The target was an HPt domain-containing protein from Agreia.

Target sequence: MSRLLDEDALHDLLTSVGRDEGARSRFARDFVSLWETRVRRLTNALDRRDAEETHVVLLSIRSSSRMIGAQVIEATASLMHSSLERQDFEGCARHLSRLEQVGQETCVELDVRFGLTSTA

Starting nanobody, numbered sequentially along the chain: EVQLVESGGGLVQAGGSLRLSCAASGFTFRIHRMDWYRQAPGKQRVVVASILLVGFTAYSNSVKGRFTISRDNAKNTVYLQMNSLKPEDTAVYYCAALRTYSRILGPDYWGQGTQVTVSS

In silico complex, binder last:
Amino acid sequence: MSRLLDEDALHDLLTSVGRDEGARSRFARDFVSLWETRVRRLTNALDRRDAEETHVVLLSIRSSSRMIGAQVIEATASLMHSSLERQDFEGCARHLSRLEQVGQETCVELDVRFGLTSTA
Amino acid sequence: EVQLVESGGGLVQAGGSLRLSCAASGFTFRIHRMDWYRQAPGKQRVVVASILLVGFTAYSNSVKGRFTISRDNAKNTVYLQMNSLKPEDTAVYYCAALRTYSRILGPDYWGQGTQVTVSS
């Protein structure tokens, strides 16, 4: 079982939407394709100290990571969200490097697990 | 000019091992994600292993536990150690390089491939 991905959560969630393999692959592809955009939005929001945008992006990251079982991303984003609730932007920003790292690692696992970089 | 040159393929009996090498030149190797893909006859080319610039690795379910990807940044070389080989592993194996970690568009550079044939 991957440290970064909860296989049981991913299986249960995508089975409930009625398309086991196609839906799982499509959701993983969307997660991977949006990851850089989400991190850029978050970084820009933190630079501006924009609490509302930071909240919106963190919620988006937490929700999508929970759906695919990306448990380390979800945990990291939750710590950032807690810092934001205390209005601690510096504390929130200190987690950004970790979020970027685990996000890249998770995206590589999703790529390889679902063959997202296939060129056929 | 960028080059990725695979070597180490060949014929091996089931249960055997092979070590593939991929020598890279013409780009900044140490900052690229490196993948191994394979293409079985009549099938599309799919990723089986990935390694990030900091050493994080990921594997498809079909090879996890049997294959090991590694890299040597000083030699600009990526390796695939393939153990417990099965006839289903028969394919042309390709080395590939990617500048970003979340690639729907596929690798930036490809090698020409090396044939691996596993007899029963």
């Amino acid at each position: 079982m991957s440290r970064l991905l909860d296989e049981d959560a991913l299986h249960d969630l995508l089975t409930s939407v009625g398309r086991d393999e196609g839906a799982r692959s499509r959701f993983a592809r969307d997660f991977v394709s949006l990851w850089e955009t989400r991190v850029r939005r978050l970084t820009n929001a933190l630079d501006r100290r924009d609490a509302e945008e930071t909240h919106v992006v963190l919620l988006s990251i937490r929700s999508s990571s929970r759906m695919i079982g990306a448990q380390v991303i979800e945990a990291t984003a939750s710590l950032m969200h807690s810092s934001l609730e205390r209005q601690d932007f510096e504390g929130c920003a200190r987690h950004l490097s970790r979020l970027e790292q685990v996000g890249q690692e998770t995206c590589v696992e999703l790529d390889v697990r679902f063959g997202l970089t296939s060129t056929a | 000019e960028v080059q990725l040159v695979e070597s180490g393929g060949g014929l091996v009996q089931a249960g055997g091992s092979l070590r593939l090498s991929c020598a890279a030149s013409g780009f900044t190797f140490r900052i690229h994600r490196m993948d191994w893909y394979r293409q079985a006859p009549g099938k599309q080319r799919v990723v089986v292993a990935s390694i990030l610039l900091v050493g994080f690795t990921a594997y498809s379910n079909s090879v996890k536990g049997r294959f090991t990807i590694s890299r040597d940044n000083a030699k600009n070389t990526v390796y695939l150690q393939m153990n417990s080989l099965k006839p289903e592993d028969t394919a042309v194996y390709y080395c590939a390089a990617l500048r970003t970690y979340s690639r729907i568009l596929g690798p930036d550079y490809w090698g020409q491939g090396t044939q691996v044939t596993v007899s029963s």

Every structure and effect described here was predicted by computation, not measured.

Carrying Leu52 to Ile, the nanobody formed a complex that was predicted to be less stable than the starting one. In CDR2, Leu52 had rested against the target's helical residues Glu105 and Val108, whereas the variant could not be placed reliably on the target. Isoleucine is as hydrophobic as leucine but branches closer to the backbone, so shape may have been the problem. The starting design remained the template, the best design so far and the base for the next mutation.

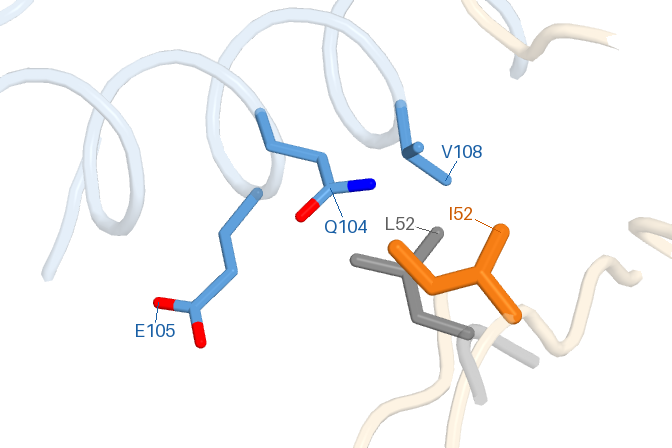
Leu52 to Ile beside target Gln104, Glu105 and Val108, with the old side chain gray, the new one orange and the target's residues blue. These views use one predicted model apiece and draw its polar contacts as dashes; the text goes by what most predictions agree on, which may be fewer bonds.

When Asp35 to Gly and Tyr101 to Leu were combined, predicted affinity fell sharply. Asp35 in CDR1 had only grazed target Thr117, while Tyr101 in CDR3 had leaned on target Gln104. No dependable binding arrangement emerged. Glycine might have loosened the nanobody's fold, or leucine might have been a poor substitute for the aromatic ring, but the effects could not be separated. Neither mutation was kept.

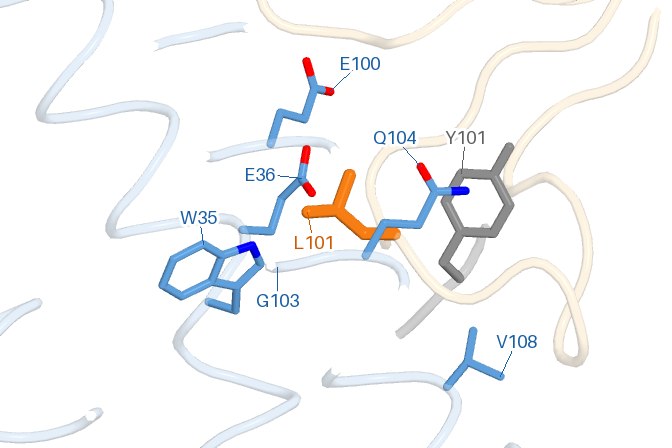
Tyr101 to Leu, with target residues including Trp35, Glu36, Gln104 and Val108.

The calculations indicated that Ser50 to Trp strongly disfavored complex formation, and it was dropped. The small CDR2 serine had been just within reach of target Val108 and Val112. The variant's position on the target was uncertain, but a plausible reading is that the bulky indole ring had no room against that helix.

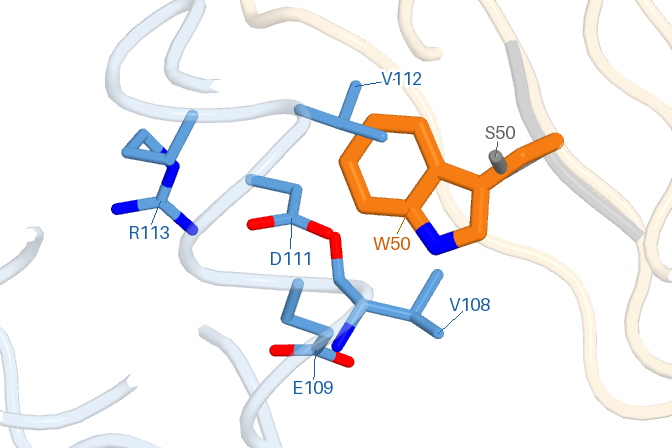
Ser50 to Trp laid onto the template's pose, near target Val108, Glu109, Asp111, Val112 and Arg113.

Val54 to Asn seemed to help binding in the model. The CDR2 valine had made no consistent contact with the target, whereas asparagine formed a hydrogen bond to target Glu105. Nearby, binder Leu52 also picked up target Gln104. An amide can donate a hydrogen bond to a carboxylate, which valine's side chain cannot, and that probably explained the gain. This variant became the template.

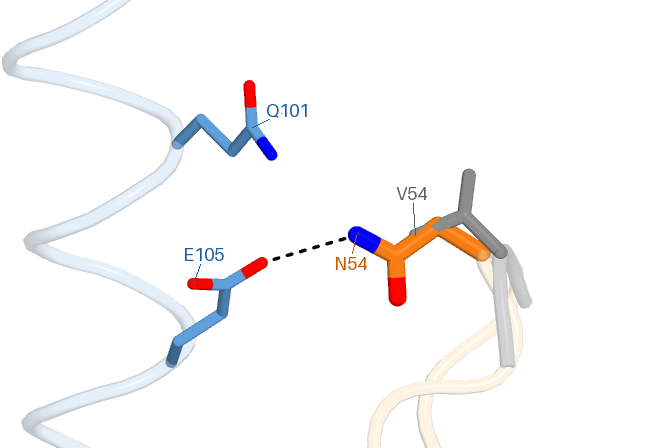
Val54 to Asn, with target Gln101 and Glu105.

Owing to Leu52 to Ile together with Ala58 to Ser, the modelled complex weakened. Ile52 met the same target residues as leucine had: Gln104, Glu105 and Val108. Ala58, also in CDR2, had sat against target Val108, Glu109 and Val112, but serine retained only Val112. A hydroxyl may have suited those valines less well than a plain methyl, although Ile52 had already been unfavorable alone and could have accounted for the loss. The template was unchanged.

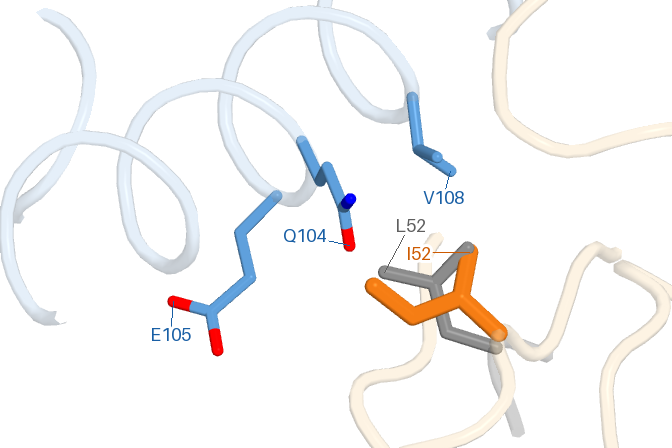
Leu52 to Ile, with target Gln104, Glu105 and Val108.

With Ala58 to Val and Ile104 to Thr, the nanobody was predicted to bind less tightly. Ala58 had fitted against target Val108, Glu109 and Val112, and Ile104 in CDR3 had contacted target Ser33. The variant gave no trustworthy structure of the complex. Crowding at position 58 and reduced hydrophobic surface at position 104 were both possible causes, and the pair was discarded.

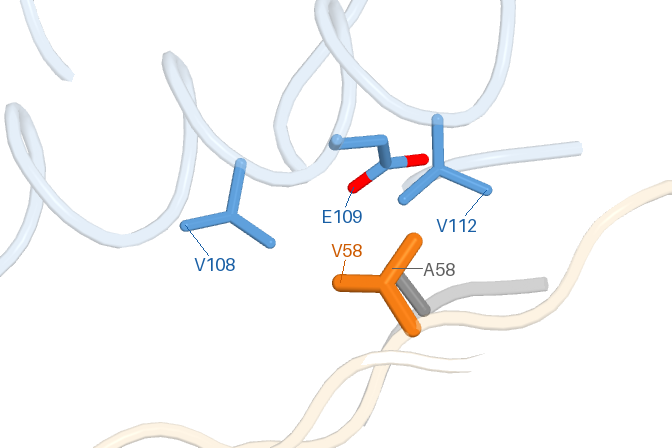
Ala58 to Val, with target Val108, Glu109 and Val112.

Carrying Phe56 to Pro and Ile104 to Met, the computed complex appeared far less stable than the template's. The CDR2 phenylalanine had spanned target Leu4, in a loop, and Glu105, in a helix, while binder Ile104 had touched target Ser33. How the variant sat on the target was unresolved. Proline removes the aromatic surface and constrains the backbone, making it the likelier culprit, though methionine could not be cleared. Neither was carried forward.

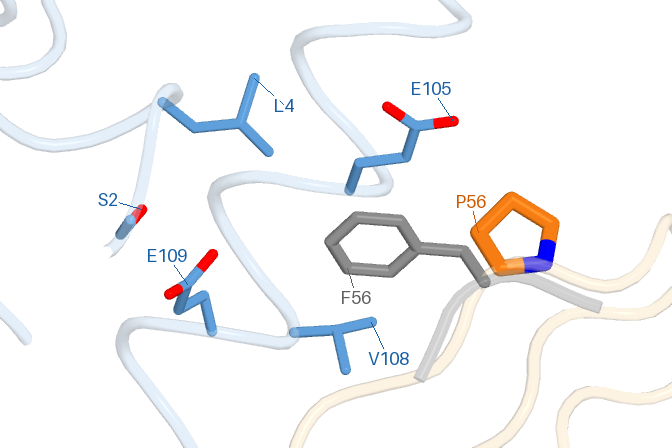
Phe56 to Pro, with target Ser2, Leu4, Glu105, Val108 and Glu109.

After Leu53 to Asn and Arg99 to Glu, expected affinity increased. Neither position, in CDR2 and CDR3 respectively, made a lasting target contact before or after. Elsewhere, framework Tyr37 gave up its hydrogen bond and packing with target Thr117, and both it and binder Trp110 gained contact with target Thr119. These shifts did not clearly explain the gain. Replacing a positive charge with a negative one or removing a hydrophobic side chain may have acted indirectly on the loops. Both mutations entered the template.

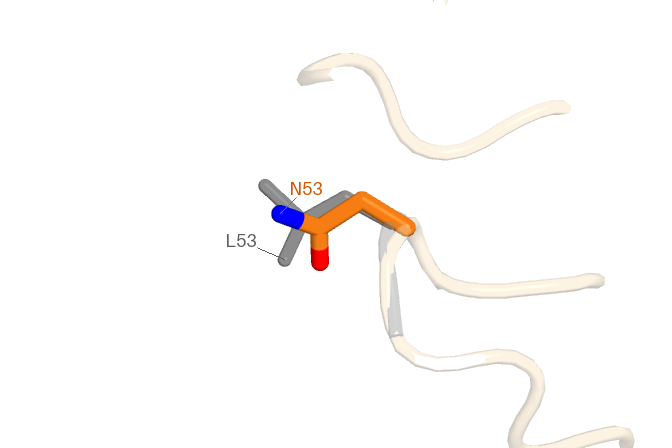
Leu53 to Asn, with no target residue close enough to be drawn.

The calculations indicated that Ser102 to Ile favored complex formation. The CDR3 serine had only brushed target Val32 and Cys107, but isoleucine settled against both and reached target Asp111. Binder Tyr101 gained a hydrogen bond to target Glu36, and binder Phe56 added target Val108 and Glu109. In exchange, binder Arg33 lost target Val108 and binder Leu52 lost target Glu105. The larger, nonpolar side chain probably filled a hydrophobic patch that serine had left mostly uncovered. Ile102 joined the template.

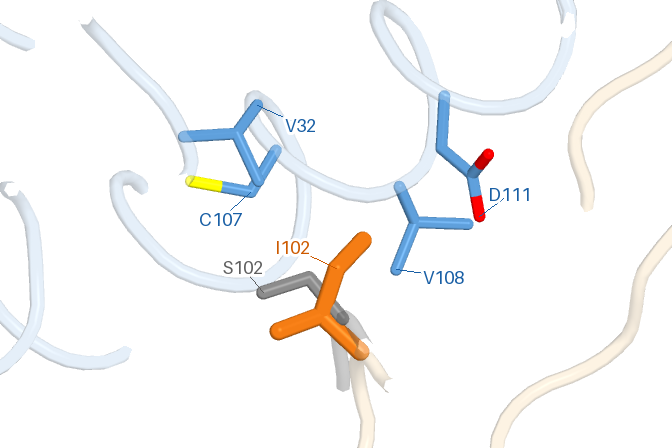
Ser102 to Ile, with target Val32, Cys107, Val108 and Asp111.

Tyr101 to Ile seemed to hurt predicted binding and was not kept. The tyrosine had hydrogen-bonded to target Glu36 and lain across Glu36, Gln104, Cys107 and Val108, of which isoleucine held only Gln104. Neighboring contacts shifted both ways: binder Ile102, for example, traded target Asp111 for Gln104, and binder Ile104 lost target Leu116. The site appeared to reward a long, flat ring with a polar tip, which would also fit the earlier variant containing Leu101.

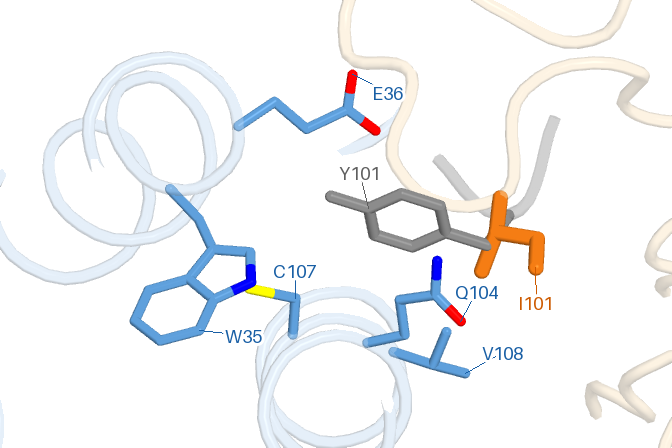
Tyr101 to Ile, with target Trp35, Glu36, Gln104, Cys107 and Val108.

Owing to Leu52 to Val, the predicted complex weakened, so leucine stayed. Valine still contacted target Val108, but binder Phe56 lost its contact with target Glu109. Valine and isoleucine both branch at the beta carbon, and both fared worse here. That suggested leucine's shape helped arrange the surrounding CDR2 residues in a way hydrophobicity alone could not.

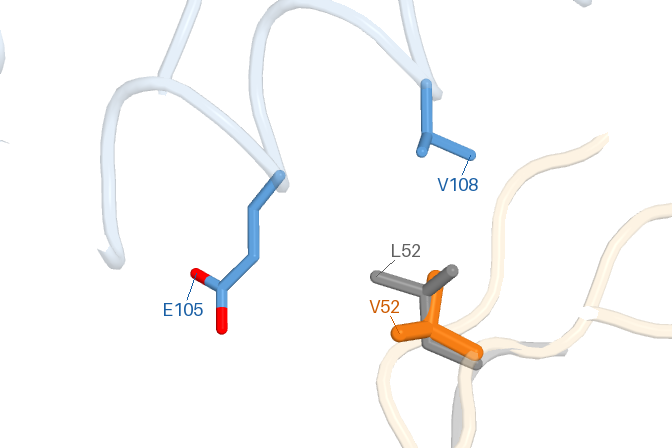
Leu52 to Val, with target Glu105 and Val108.

With Tyr59 to His, the nanobody was predicted to bind about as tightly as before. Both rings made only glancing contact with target Val112, so this CDR2 position probably contributed little to the interface despite being next to Ala58. The template kept its tyrosine.

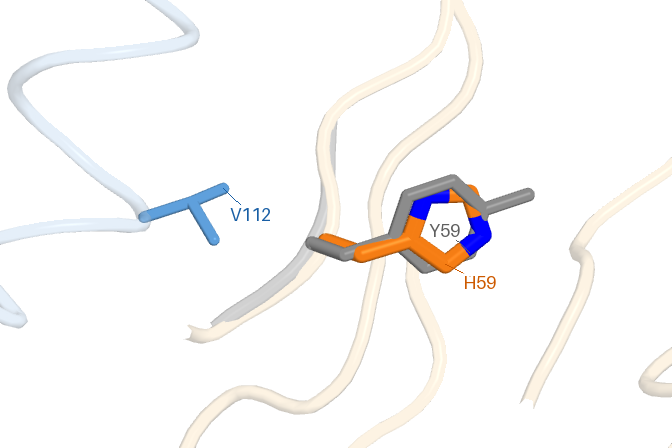
Tyr59 to His, with target Val112.

Carrying Leu105 to His, the modelled complex appeared about as stable as the template's. This CDR3 residue skimmed target Ser118 in either form. Exchanging a hydrophobic side chain for a polar ring presumably mattered little because so little of it met the target. Leucine was retained.

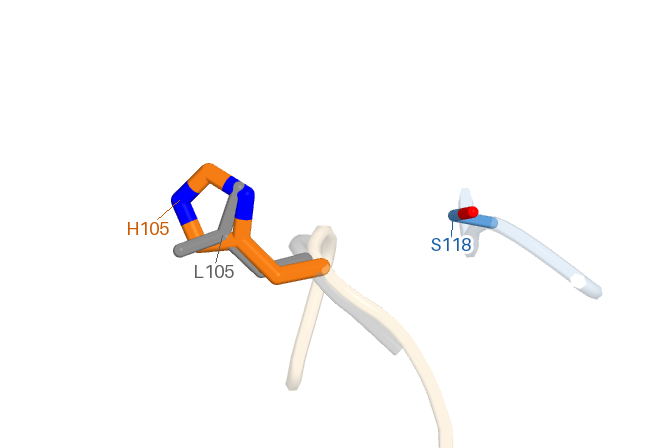
Leu105 to His, with target Ser118.

Following Arg103 to Thr, computed affinity decreased. Both side chains lay at the fringe of target Thr117, so the direct contact did not explain the result. Elsewhere, binder Arg45, Phe56 and Ile102 lost target Thr119, Glu109 and Asp111, respectively, while binder Arg33 and Leu52 regained target Val108 and Glu105. A beta-branched residue may have altered the CDR3 conformation and shifted how the nanobody sat. Arg103 stayed in the template.

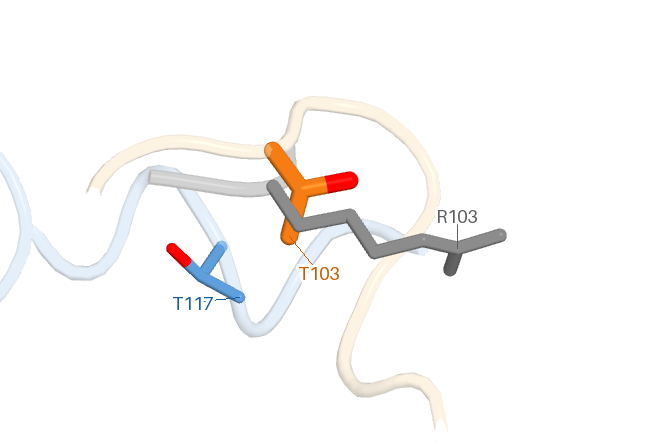
Arg103 to Thr, with target Thr117.

The calculations indicated that Pro107 to Leu disfavored complex formation. The CDR3 proline had rested on target Thr117, whereas leucine found no stable partner. Binder Tyr37, Phe56 and Ile102 also lost target Thr119, Glu109 and Asp111, respectively, although binder Leu52 regained target Glu105. Proline likely supplied both a compact contact and a backbone restraint that held the loop in place, and the template kept it.

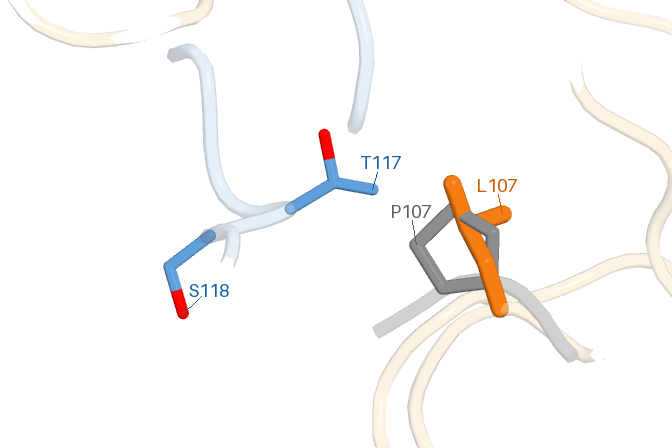
Pro107 to Leu, with target Thr117 and Ser118.

Ala58 to Val combined with Arg103 to Thr seemed to hurt predicted binding severely. Val58 added target Val108 to alanine's contacts with Glu109 and Val112, and Thr103 made a backbone hydrogen bond to target Thr117. However, binder Phe56 lost target Val108, and binder Ile104 lost target Leu116. Thr103 alone had cost less on the same template, so valine appeared to add to the damage, perhaps by crowding Phe56 away from part of the helix. New contacts at the mutated positions thus did not amount to a better interface, and the pair was dropped.

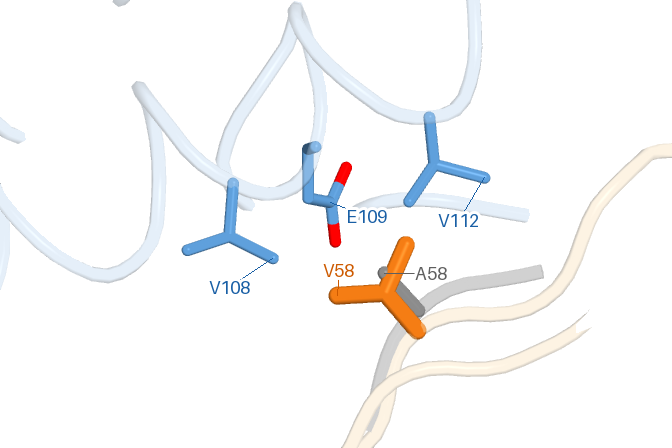
Ala58 to Val, with target Val108, Glu109 and Val112.

The best design overall carried Leu53 to Asn, Val54 to Asn, Arg99 to Glu and Ser102 to Ile. Its interface was modelled with confidence, and its predicted binding was far better than that of the starting nanobody.

Its sequence was: EVQLVESGGGLVQAGGSLRLSCAASGFTFRIHRMDWYRQAPGKQRVVVASILNNGFTAYSNSVKGRFTISRDNAKNTVYLQMNSLKPEDTAVYYCAALETYIRILGPDYWGQGTQVTVSS

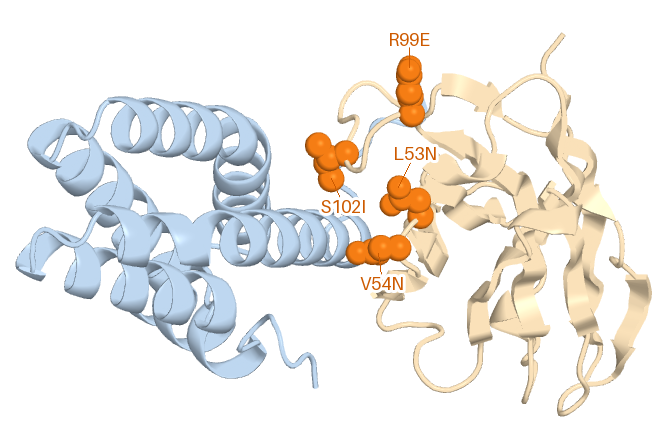
The whole final complex, with the target pale blue, the binder pale orange and the side chains that differ from the start as orange spheres.

Taken together, the predictions favored a binder that covered the target helix from Gln104 to Val112 with well-fitted nonpolar side chains and gave the surrounding acidic residues polar partners. In CDR2, that meant leucine at 52 against target Val108, a hydrogen-bond donor such as asparagine at 54 for target Glu105, an aromatic ring at 56 reaching target Leu4, and a small alanine at 58. In CDR3, it meant tyrosine at 101, bonded to target Glu36, and a hydrophobic isoleucine at 102 against target Val32 and Cys107.

Around that center, binder Arg33 formed a salt bridge with target Asp111 and framework Val47 met target Val112, though neither was varied. Binder Ile104 and Pro107, with framework Tyr37, Arg45 and Trp110, held the target's loop from Leu116 to Thr119. Binder Asn53 and Glu99 were favored as a pair without steady contacts of their own, while positions 59 and 105 tolerated histidine.

The predictions argued against beta-branched residues at 52, a bulky ring at 50, an aliphatic replacement for Tyr101, threonine at 103 and leucine in place of Pro107. Glycine at 35, proline at 56, serine or valine at 58, and threonine or methionine at 104 also appeared in poorer variants, but only alongside other mutations, so the case against each was less direct.